# Side-chain swaps in an antibody against a FimD/PapC domain

The target is the FimD/PapC C-terminal domain-containing protein from Acinetobacter ursingii.

Target sequence: MPLGAEVVDEQGNIIGMVGQSGQLYVRAENRQGRLKVQWGEQNDQQCYVAYHIDDEALKQPLIRFEQTCQMEQAK

Starting antibody Fv, with each chain numbered sequentially: VH: QVQLQQSGAELARPGASVKLSCKASGYTYPFFVDNWVKQRTGQGLEWIGEIDPNRLSTYYNEKFKGKATLTADKSSSTAYMQLSSLTSEDSAVYFCTRIVYLFDDGVSQDVYWGQGTLVTVSA VL: QAVVTQESALTTSPGETVTLTCRSSTGAVTTGNYANWVQEKPDHLFTGLIGGTSNRMPGVPARFSGSLIGDKAALTITGAQTEDEAIYFCALHFGRPLVFGGGTKLTVL

Predicted complex (target, then binder):
């Protein structure tokens, strides 16, 4: 995932971006969800992250994910 | 750089409502949040709440729930705050601010301030 | 509710280094509090200086720097100038809520 890749929710809203060292920074509104990380429109320019967080994390202005982003064809 | 232009001063009677605006111009990143801040004469600064312009979702200071309503129009790059059921306690200067999240370290921000809007509530 | 505390007033002279501090009632200030520093000049002219602990806003003079010192956020002015006479507010995030300090009146004589 390149620095500055967009993170979008299931509705297509931009809700975060990829930072240094491949970390995802996200403003989440739900305890769980599926995120698309994208830096282009081709399949090798997208990957997915499923997340689960508690209410304390939802209070944060940004949530940092240190999870592996899954390529659709690699699953 | 981002510039925030707020609407003009408001003079209102007790019990009325006012709607303030904050128009953004200049280049910005796609990931930011707009906030509103109250400053009464001789008082500090109070945070009212935030609005996420991508989702149009809001988060309020408990003190201002029911008093302030935050909305936005993405097509015009304008954020709004409506103050309802006005009292003399609502007389203040109100600021919009924009927090732009920088991704280098996940903690750095650029924070822009509007020029403020004076609201005066008098009988 | 969290309380953010600043010095009420500080006096310095041109050319001196002065440090303003910002303390949280809930514990040590960390980068997770996203400390912001803003300058207020007459009449209600607010200028953002530092966002997220140490990030200097574009166009802010290099003499302004932000850091964490001990348990506090700090704004340091290295080589103060007479035009730096102003009120300085810090703000800390406690989750999404933002809490402002009472402001420090800096006098430069």
């Amino acid at each position: 995932m390149p620095l500055g890749a967009e993170v979008v929710d299931e509705q297509g809203n931009i809700i975060g971006m990829v930072g240094q060292s491949g970390q995802l920074y996200v403003r989440a509104e739900n305890r769980q969800g599926r995120l698309k990380v994208q830096w282009g429109e081709q399949n090798d320019q997208q990957c997915y992250v499923a997340y689960h967080i508690d209410d304390e994390a939802l209070k944060q202005p940004l949530i940092r994910f240190e999870q592996t982003c899954q390529m659709e064809q690699a699953k | 750089q981002v510039q925030l232009q707020q609407s003009g001063a408001e003079l209102a009677r007790p019990g009325a409502s006012v709607k303030l605006s904050c128009k953004a111009s200049g280049y910005t990143y796609p990931f930011f949040v707009d906030n509103w801040v109250k400053q009464r004469t001789g008082q500090g600064l109070e945070w009212i709440g935030e609005i996420d312009p991508n989702r149009l979702s809001t988060y309020y200071n408990e003190k201002f729930k029911g008093k302030a309503t935050l909305t936005a129009d993405k097509s015009s790059s304008t954020a709004y705050m409506q103050l309802s059921s006005l009292t003399s306690e609502d007389s203040a200067v109100y600021f919009c601010t924009r927090i732009v999240y920088l991704f280098d370290d996940g903690v750095s921000q650029d924070v822009y301030w509007g020029q403020g809007t004076l609201v005066t509530v008098s009988a | 509710q969290a309380v953010v505390t600043q010095e009420s007033a500080l006096t310095t002279s041109p050319g001196e280094t002065v440090t303003l501090t910002c303390r949280s009632s809930t514990g040590a200030v960390t980068t997770g509090n996203y400390a912001n520093w803003v300058q207020e000049k007459p009449d209600h002219l607010f200028t953002g200086l530092i966002g997220g602990t140490s990030n200097r806003m574009p166009g802010v003079p290099a003499r302004f720097s932000g850091s964490l010192i001990g348990d506090k956020a700090a704004l340091t002015i290295t080589g103060a100038q007479t035009e730096d006479e102003a009120i300085y507010f810090c703000a800390l995030h406690f989750g999404r809520p933002l809490v402002f300090g009472g402001g420090t009146k800096l006098t430069v004589l």

Nothing here is measured; every structure and outcome is a computed prediction.

1. Is light-chain G32D a help, a hindrance, or neither for binding? Neither, the predictions say. The glycine has no steady contact with the target, and the aspartate finds none either. Heavy-chain P30 picks up a contact with target M17, but the starting design remains the baseline.

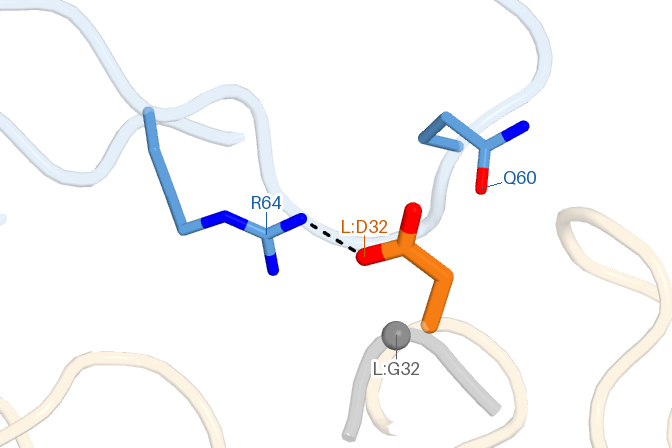
Light-chain G32D with target Q60 and R64, showing the old residue in gray, the new one in orange and the target's in blue. These views use one predicted model apiece and draw its polar contacts as dashes; some don't hold up in repeat predictions, and the text doesn't count them.

2. Any binding benefit from heavy-chain Y101R? None, and the predicted cost is large. The tyrosine hydrogen-bonds to target R27 and rests against target L62. The mutant cannot be placed reliably on the target, so repulsion between the new arginine and R27 is only a plausible guess. The tyrosine stays.

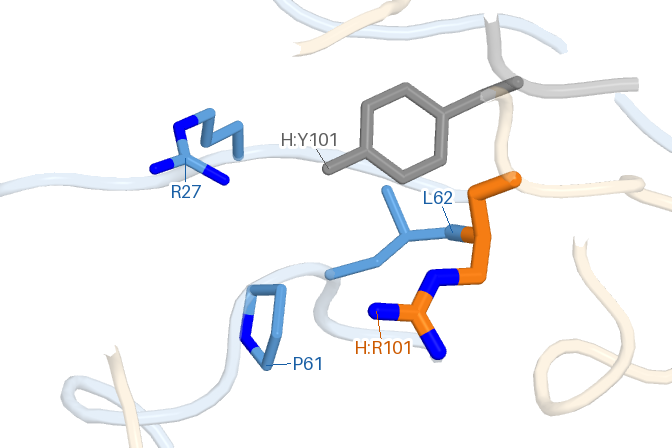
Heavy-chain Y101R with target R27, P61 and L62.

3. True or false: light-chain G95N weakens binding? True, as modelled, so the swap is dropped. The glycine just grazes target K59, Q60 and P61. There may be little room for a side chain, or the loop may need glycine's flexibility, but the mutant's position is too uncertain to tell.

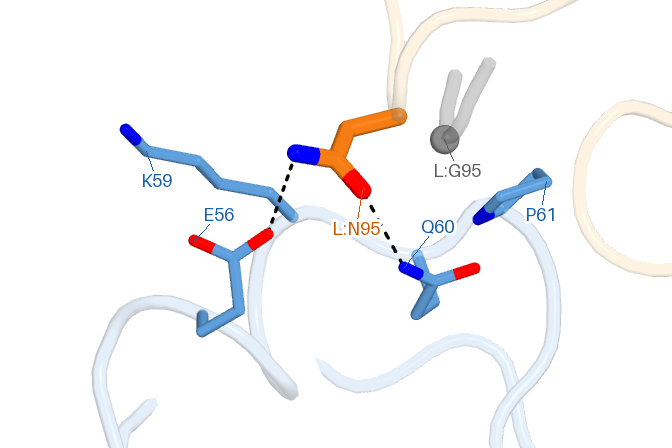
Light-chain G95N with target E56, K59, Q60 and P61.

4. Does heavy-chain D52F help, hurt, or do neither? It helps predicted binding greatly. The aspartate sits close to another negative charge, target E29, whereas phenylalanine lies against target I15 and R27. Trading repulsion for snug packing likely explains the gain, even though heavy-chain R55 and Y101 lose their hydrogen bonds to target R27. This mutant becomes the baseline.

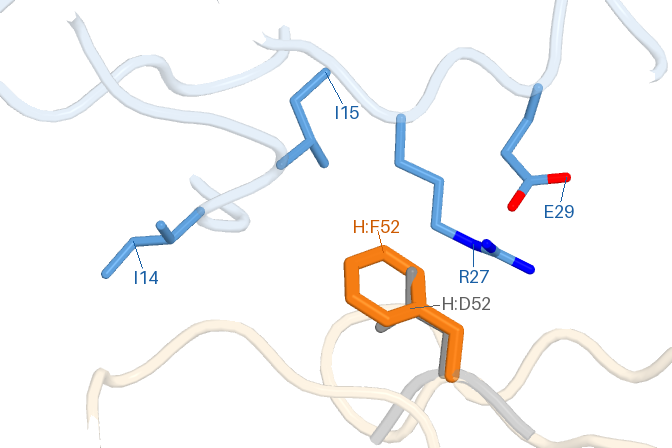
Heavy-chain D52F with target I14, I15, R27 and E29.

5. What is the verdict on light-chain Y34P? A predicted hindrance. The tyrosine leans on target P61, a common pairing of aromatic ring and proline, and its replacement makes no lasting contact. Light-chain R96 now meets target P61 and heavy-chain R55 meets target D9, apparently without making up the loss. The baseline holds.

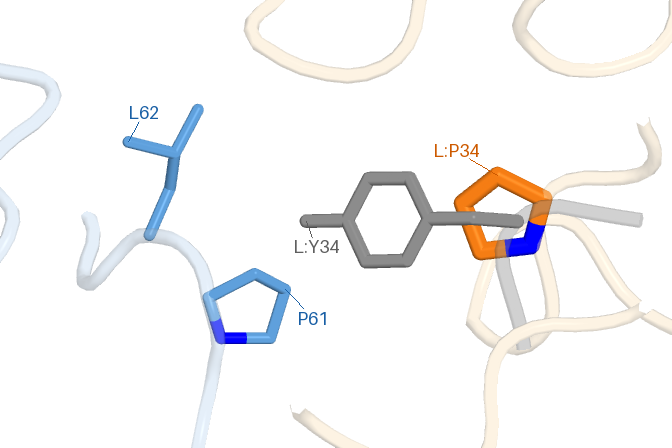
Light-chain Y34P with target P61 and L62.

6. Does binding gain anything from heavy-chain F52P? No, it is a predicted liability and is discarded. Proline gives up target I15 and only brushes target R27. Nearby, heavy-chain F31 loses target G16, heavy-chain V33 loses target R27, and the salt bridge from heavy-chain R55 to target D9 breaks. New contacts from heavy-chain N54 and L56 seem a poor substitute.

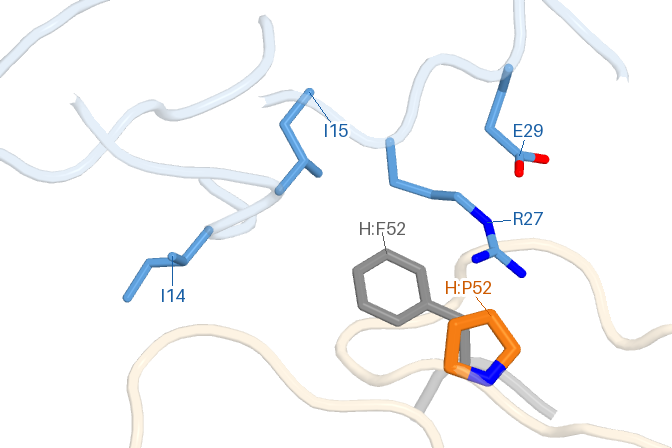
Heavy-chain F52P with target I14, I15, R27 and E29.

7. True or false: heavy-chain F52L makes a weaker binder? True, and far weaker by prediction. Leucine still reaches target R27 but misses target I15, and heavy-chain F31 and V33 lose the same contacts as with proline. Despite gains elsewhere at target M17 and Y25, being hydrophobic appears insufficient here. The broad, flat ring probably matters, and F52 stays.

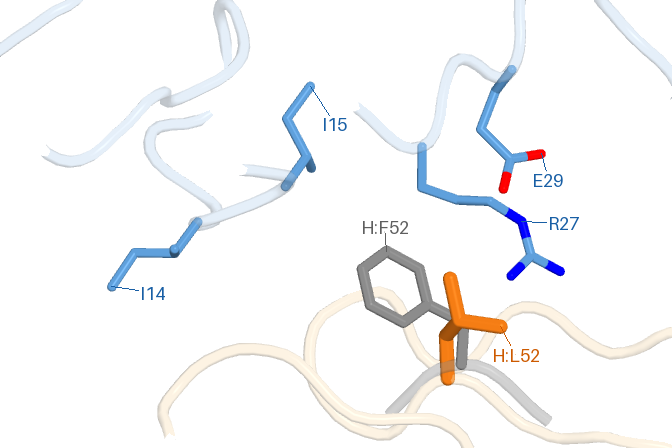
Heavy-chain F52L with target I14, I15, R27 and E29.

8. How does light-chain R96S rate: helpful, harmful, or neutral? Harmful to computed binding. The arginine lies against target R27 despite their like charges, forms a salt bridge with target E29, and hydrogen-bonds to the backbone of target A28 and L58. Serine, presumably too short for these, keeps only the backbone-to-backbone hydrogen bond with target K59. The arginine is retained.

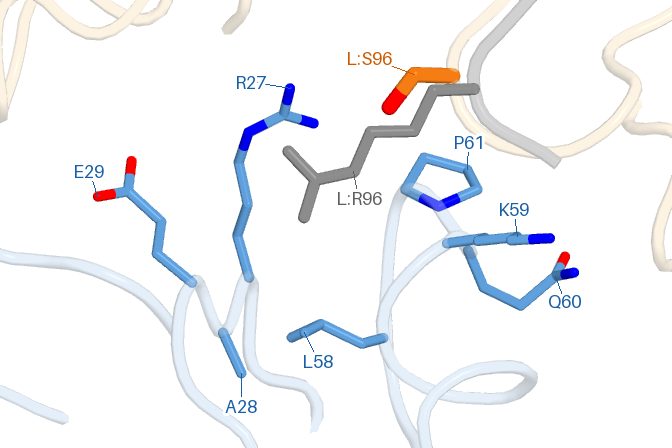
Light-chain R96S with target R27, A28, E29, L58 and K59.

9. Would you call heavy-chain F103N a help, a hindrance, or neither? Neither, really, in the prediction. Phenylalanine covers target M17, Y25 and L62, while asparagine keeps only M17. Contacts elsewhere both come and go, and a restored hydrogen bond from heavy-chain Y101 to target R27 may offset some of the loss. The baseline is unchanged.

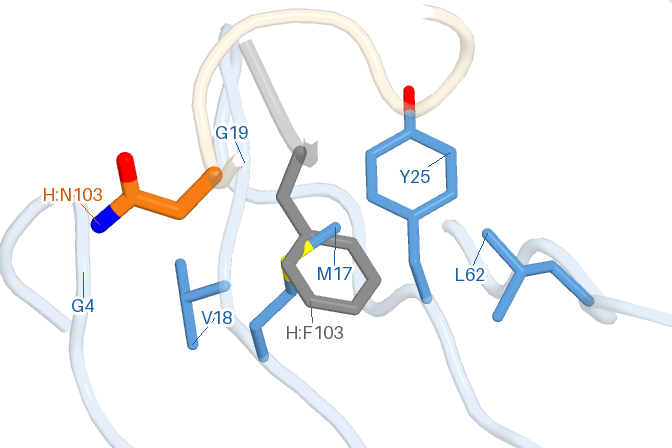
Heavy-chain F103N with target M17, Y25 and L62.

10. Any binding benefit from heavy-chain V33F? Yes, a predicted benefit. Both side chains touch target R27, but an aromatic face may suit arginine's flat, charged tip better than valine does. Shifts elsewhere could contribute: heavy-chain Y29 reaches target M17, the heavy-chain D105 backbone hydrogen-bonds to target Y25, and heavy-chain F103 trades target Y25 and L62 for L3. V33F joins D52F in the baseline.

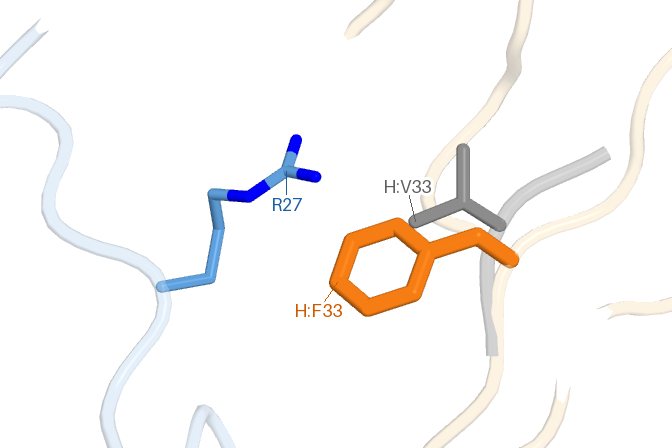
Heavy-chain V33F with target R27.

11. True or false: heavy-chain F103H weakens binding? False; predicted binding barely shifts. Histidine keeps the phenylalanine's contacts with target L3 and M17 and lets go of target G4. Together with the asparagine mutant, this suggests a tolerant position where a polar side chain can also rest on M17. The baseline keeps F103.

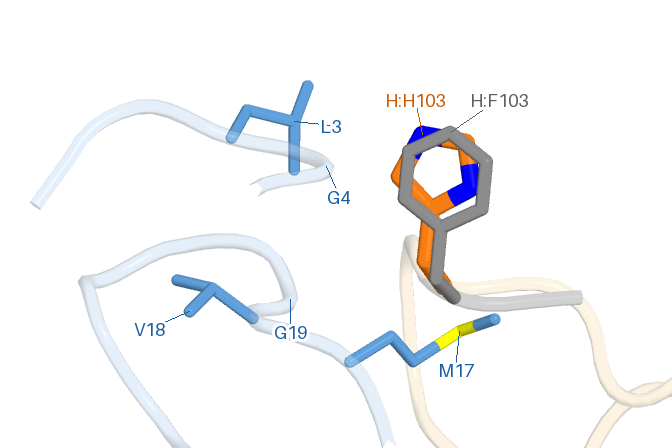
Heavy-chain F103H with target L3, G4 and M17.

12. Does heavy-chain F33R help, hurt, or leave things level? It hurts predicted binding badly. The swap replaces a ring lying against target R27 with another positive charge. Repulsion is a reasonable suspect, though there is no trustworthy model of the bound mutant to confirm it. F33 stays.

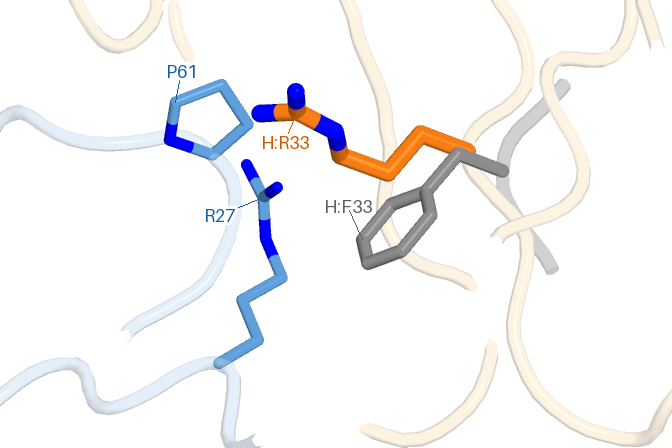
Heavy-chain F33R with target R27 and P61.

13. Your verdict on light-chain R96Y: help, hindrance, or neither? Neither, as computed. Tyrosine gives up the hydrogen bonds to the target backbone, but removes the like charge beside target R27 and spreads across target R27, K59, Q60 and P61. Some contacts vanish elsewhere, including light-chain Y34 with target P61. Broad packing may compensate in a way that small serine cannot, but the swap is not carried forward.

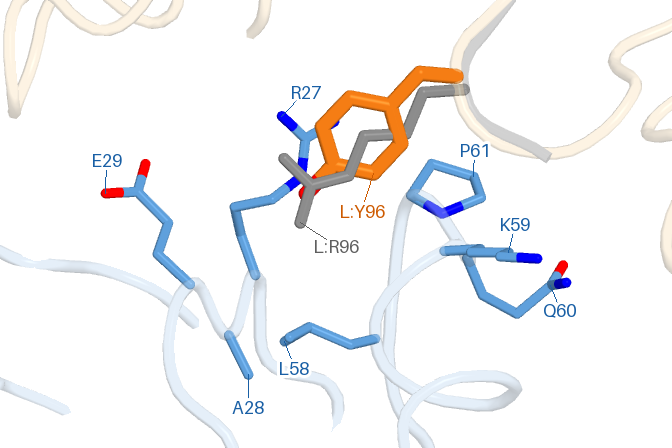
Light-chain R96Y with target R27, A28, L58, K59, Q60 and P61.

14. Is there anything to gain from heavy-chain S57N? No benefit and no harm are predicted. Serine hydrogen-bonds to target E29, and asparagine does the same, so either donor seems able to serve that carboxylate. The baseline keeps its serine.

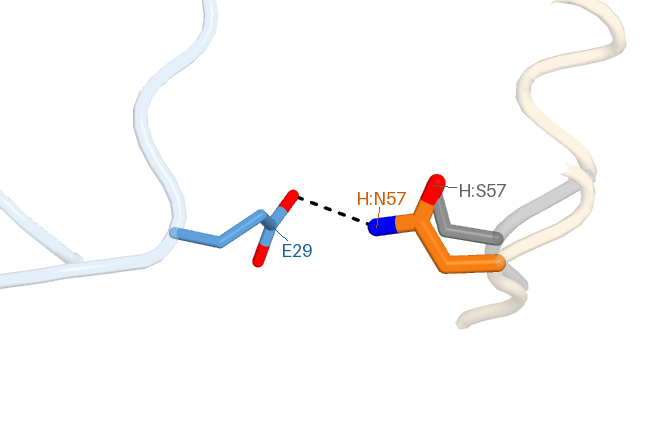
Heavy-chain S57N with target E29.

15. True or false: heavy-chain Y101L makes a weaker binder? True, a much weaker one in the prediction, so the swap is rejected. Leucine touches target L62 just as tyrosine does, and the visible loss is elsewhere, between heavy-chain Y29 and target M17. The contacts do not explain so large a drop.

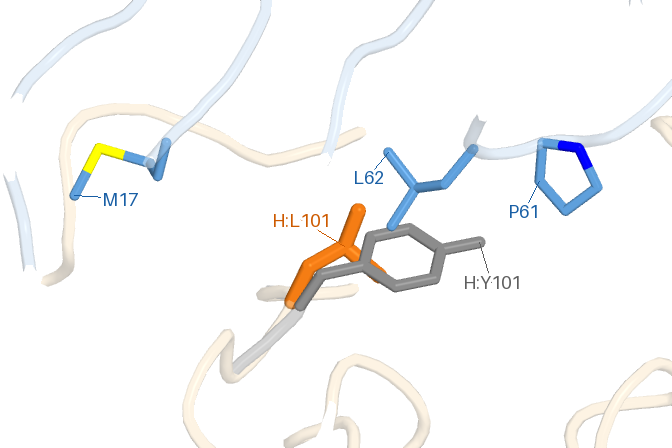
Heavy-chain Y101L with target M17, P61 and L62.

The best design carries heavy-chain D52F and V33F. It is predicted to bind far better than the starting antibody, with moderate confidence in the modelled interface.

Final sequence: VH: QVQLQQSGAELARPGASVKLSCKASGYTYPFFFDNWVKQRTGQGLEWIGEIFPNRLSTYYNEKFKGKATLTADKSSSTAYMQLSSLTSEDSAVYFCTRIVYLFDDGVSQDVYWGQGTLVTVSA VL: QAVVTQESALTTSPGETVTLTCRSSTGAVTTGNYANWVQEKPDHLFTGLIGGTSNRMPGVPARFSGSLIGDKAALTITGAQTEDEAIYFCALHFGRPLVFGGGTKLTVL

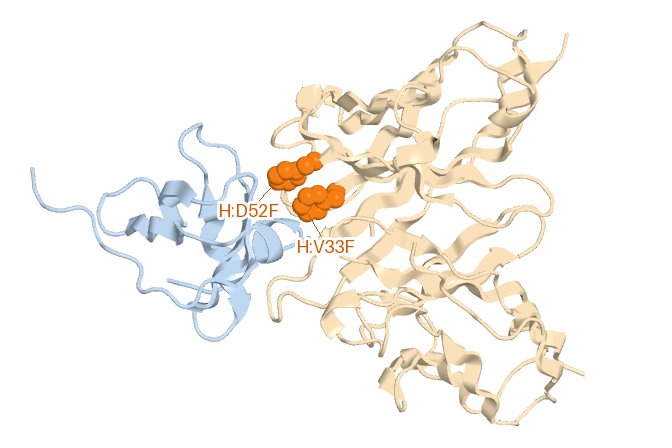
The whole final complex, with the target in pale blue, the binder in pale orange and the changed side chains, heavy-chain F33 and F52, as orange spheres.

The predictions favor aromatic rings around target R27. Phenylalanine does best of the residues tried at heavy-chain 33 and 52, and at 52 it also covers target I15. These rings join heavy-chain F31, which lies across target I15 to M17, R27 and L62, and heavy-chain E50, which forms a salt bridge with target R27. Target E29 is partnered by positive heavy-chain R55 and a hydrogen-bond donor at heavy-chain 57, either serine or asparagine.

Along target L58 to L62, the predictions favor keeping tyrosine at heavy-chain 101 and light-chain 34, glycine at light-chain 95, and a large side chain such as arginine or tyrosine at light-chain 96. Heavy-chain 103, against target M17, is more forgiving. They argue against arginine at heavy-chain 33 or 101, aspartate at heavy-chain 52 beside target E29, and giving up the rings at heavy-chain 52, heavy-chain 101 or light-chain 34 for smaller nonpolar side chains.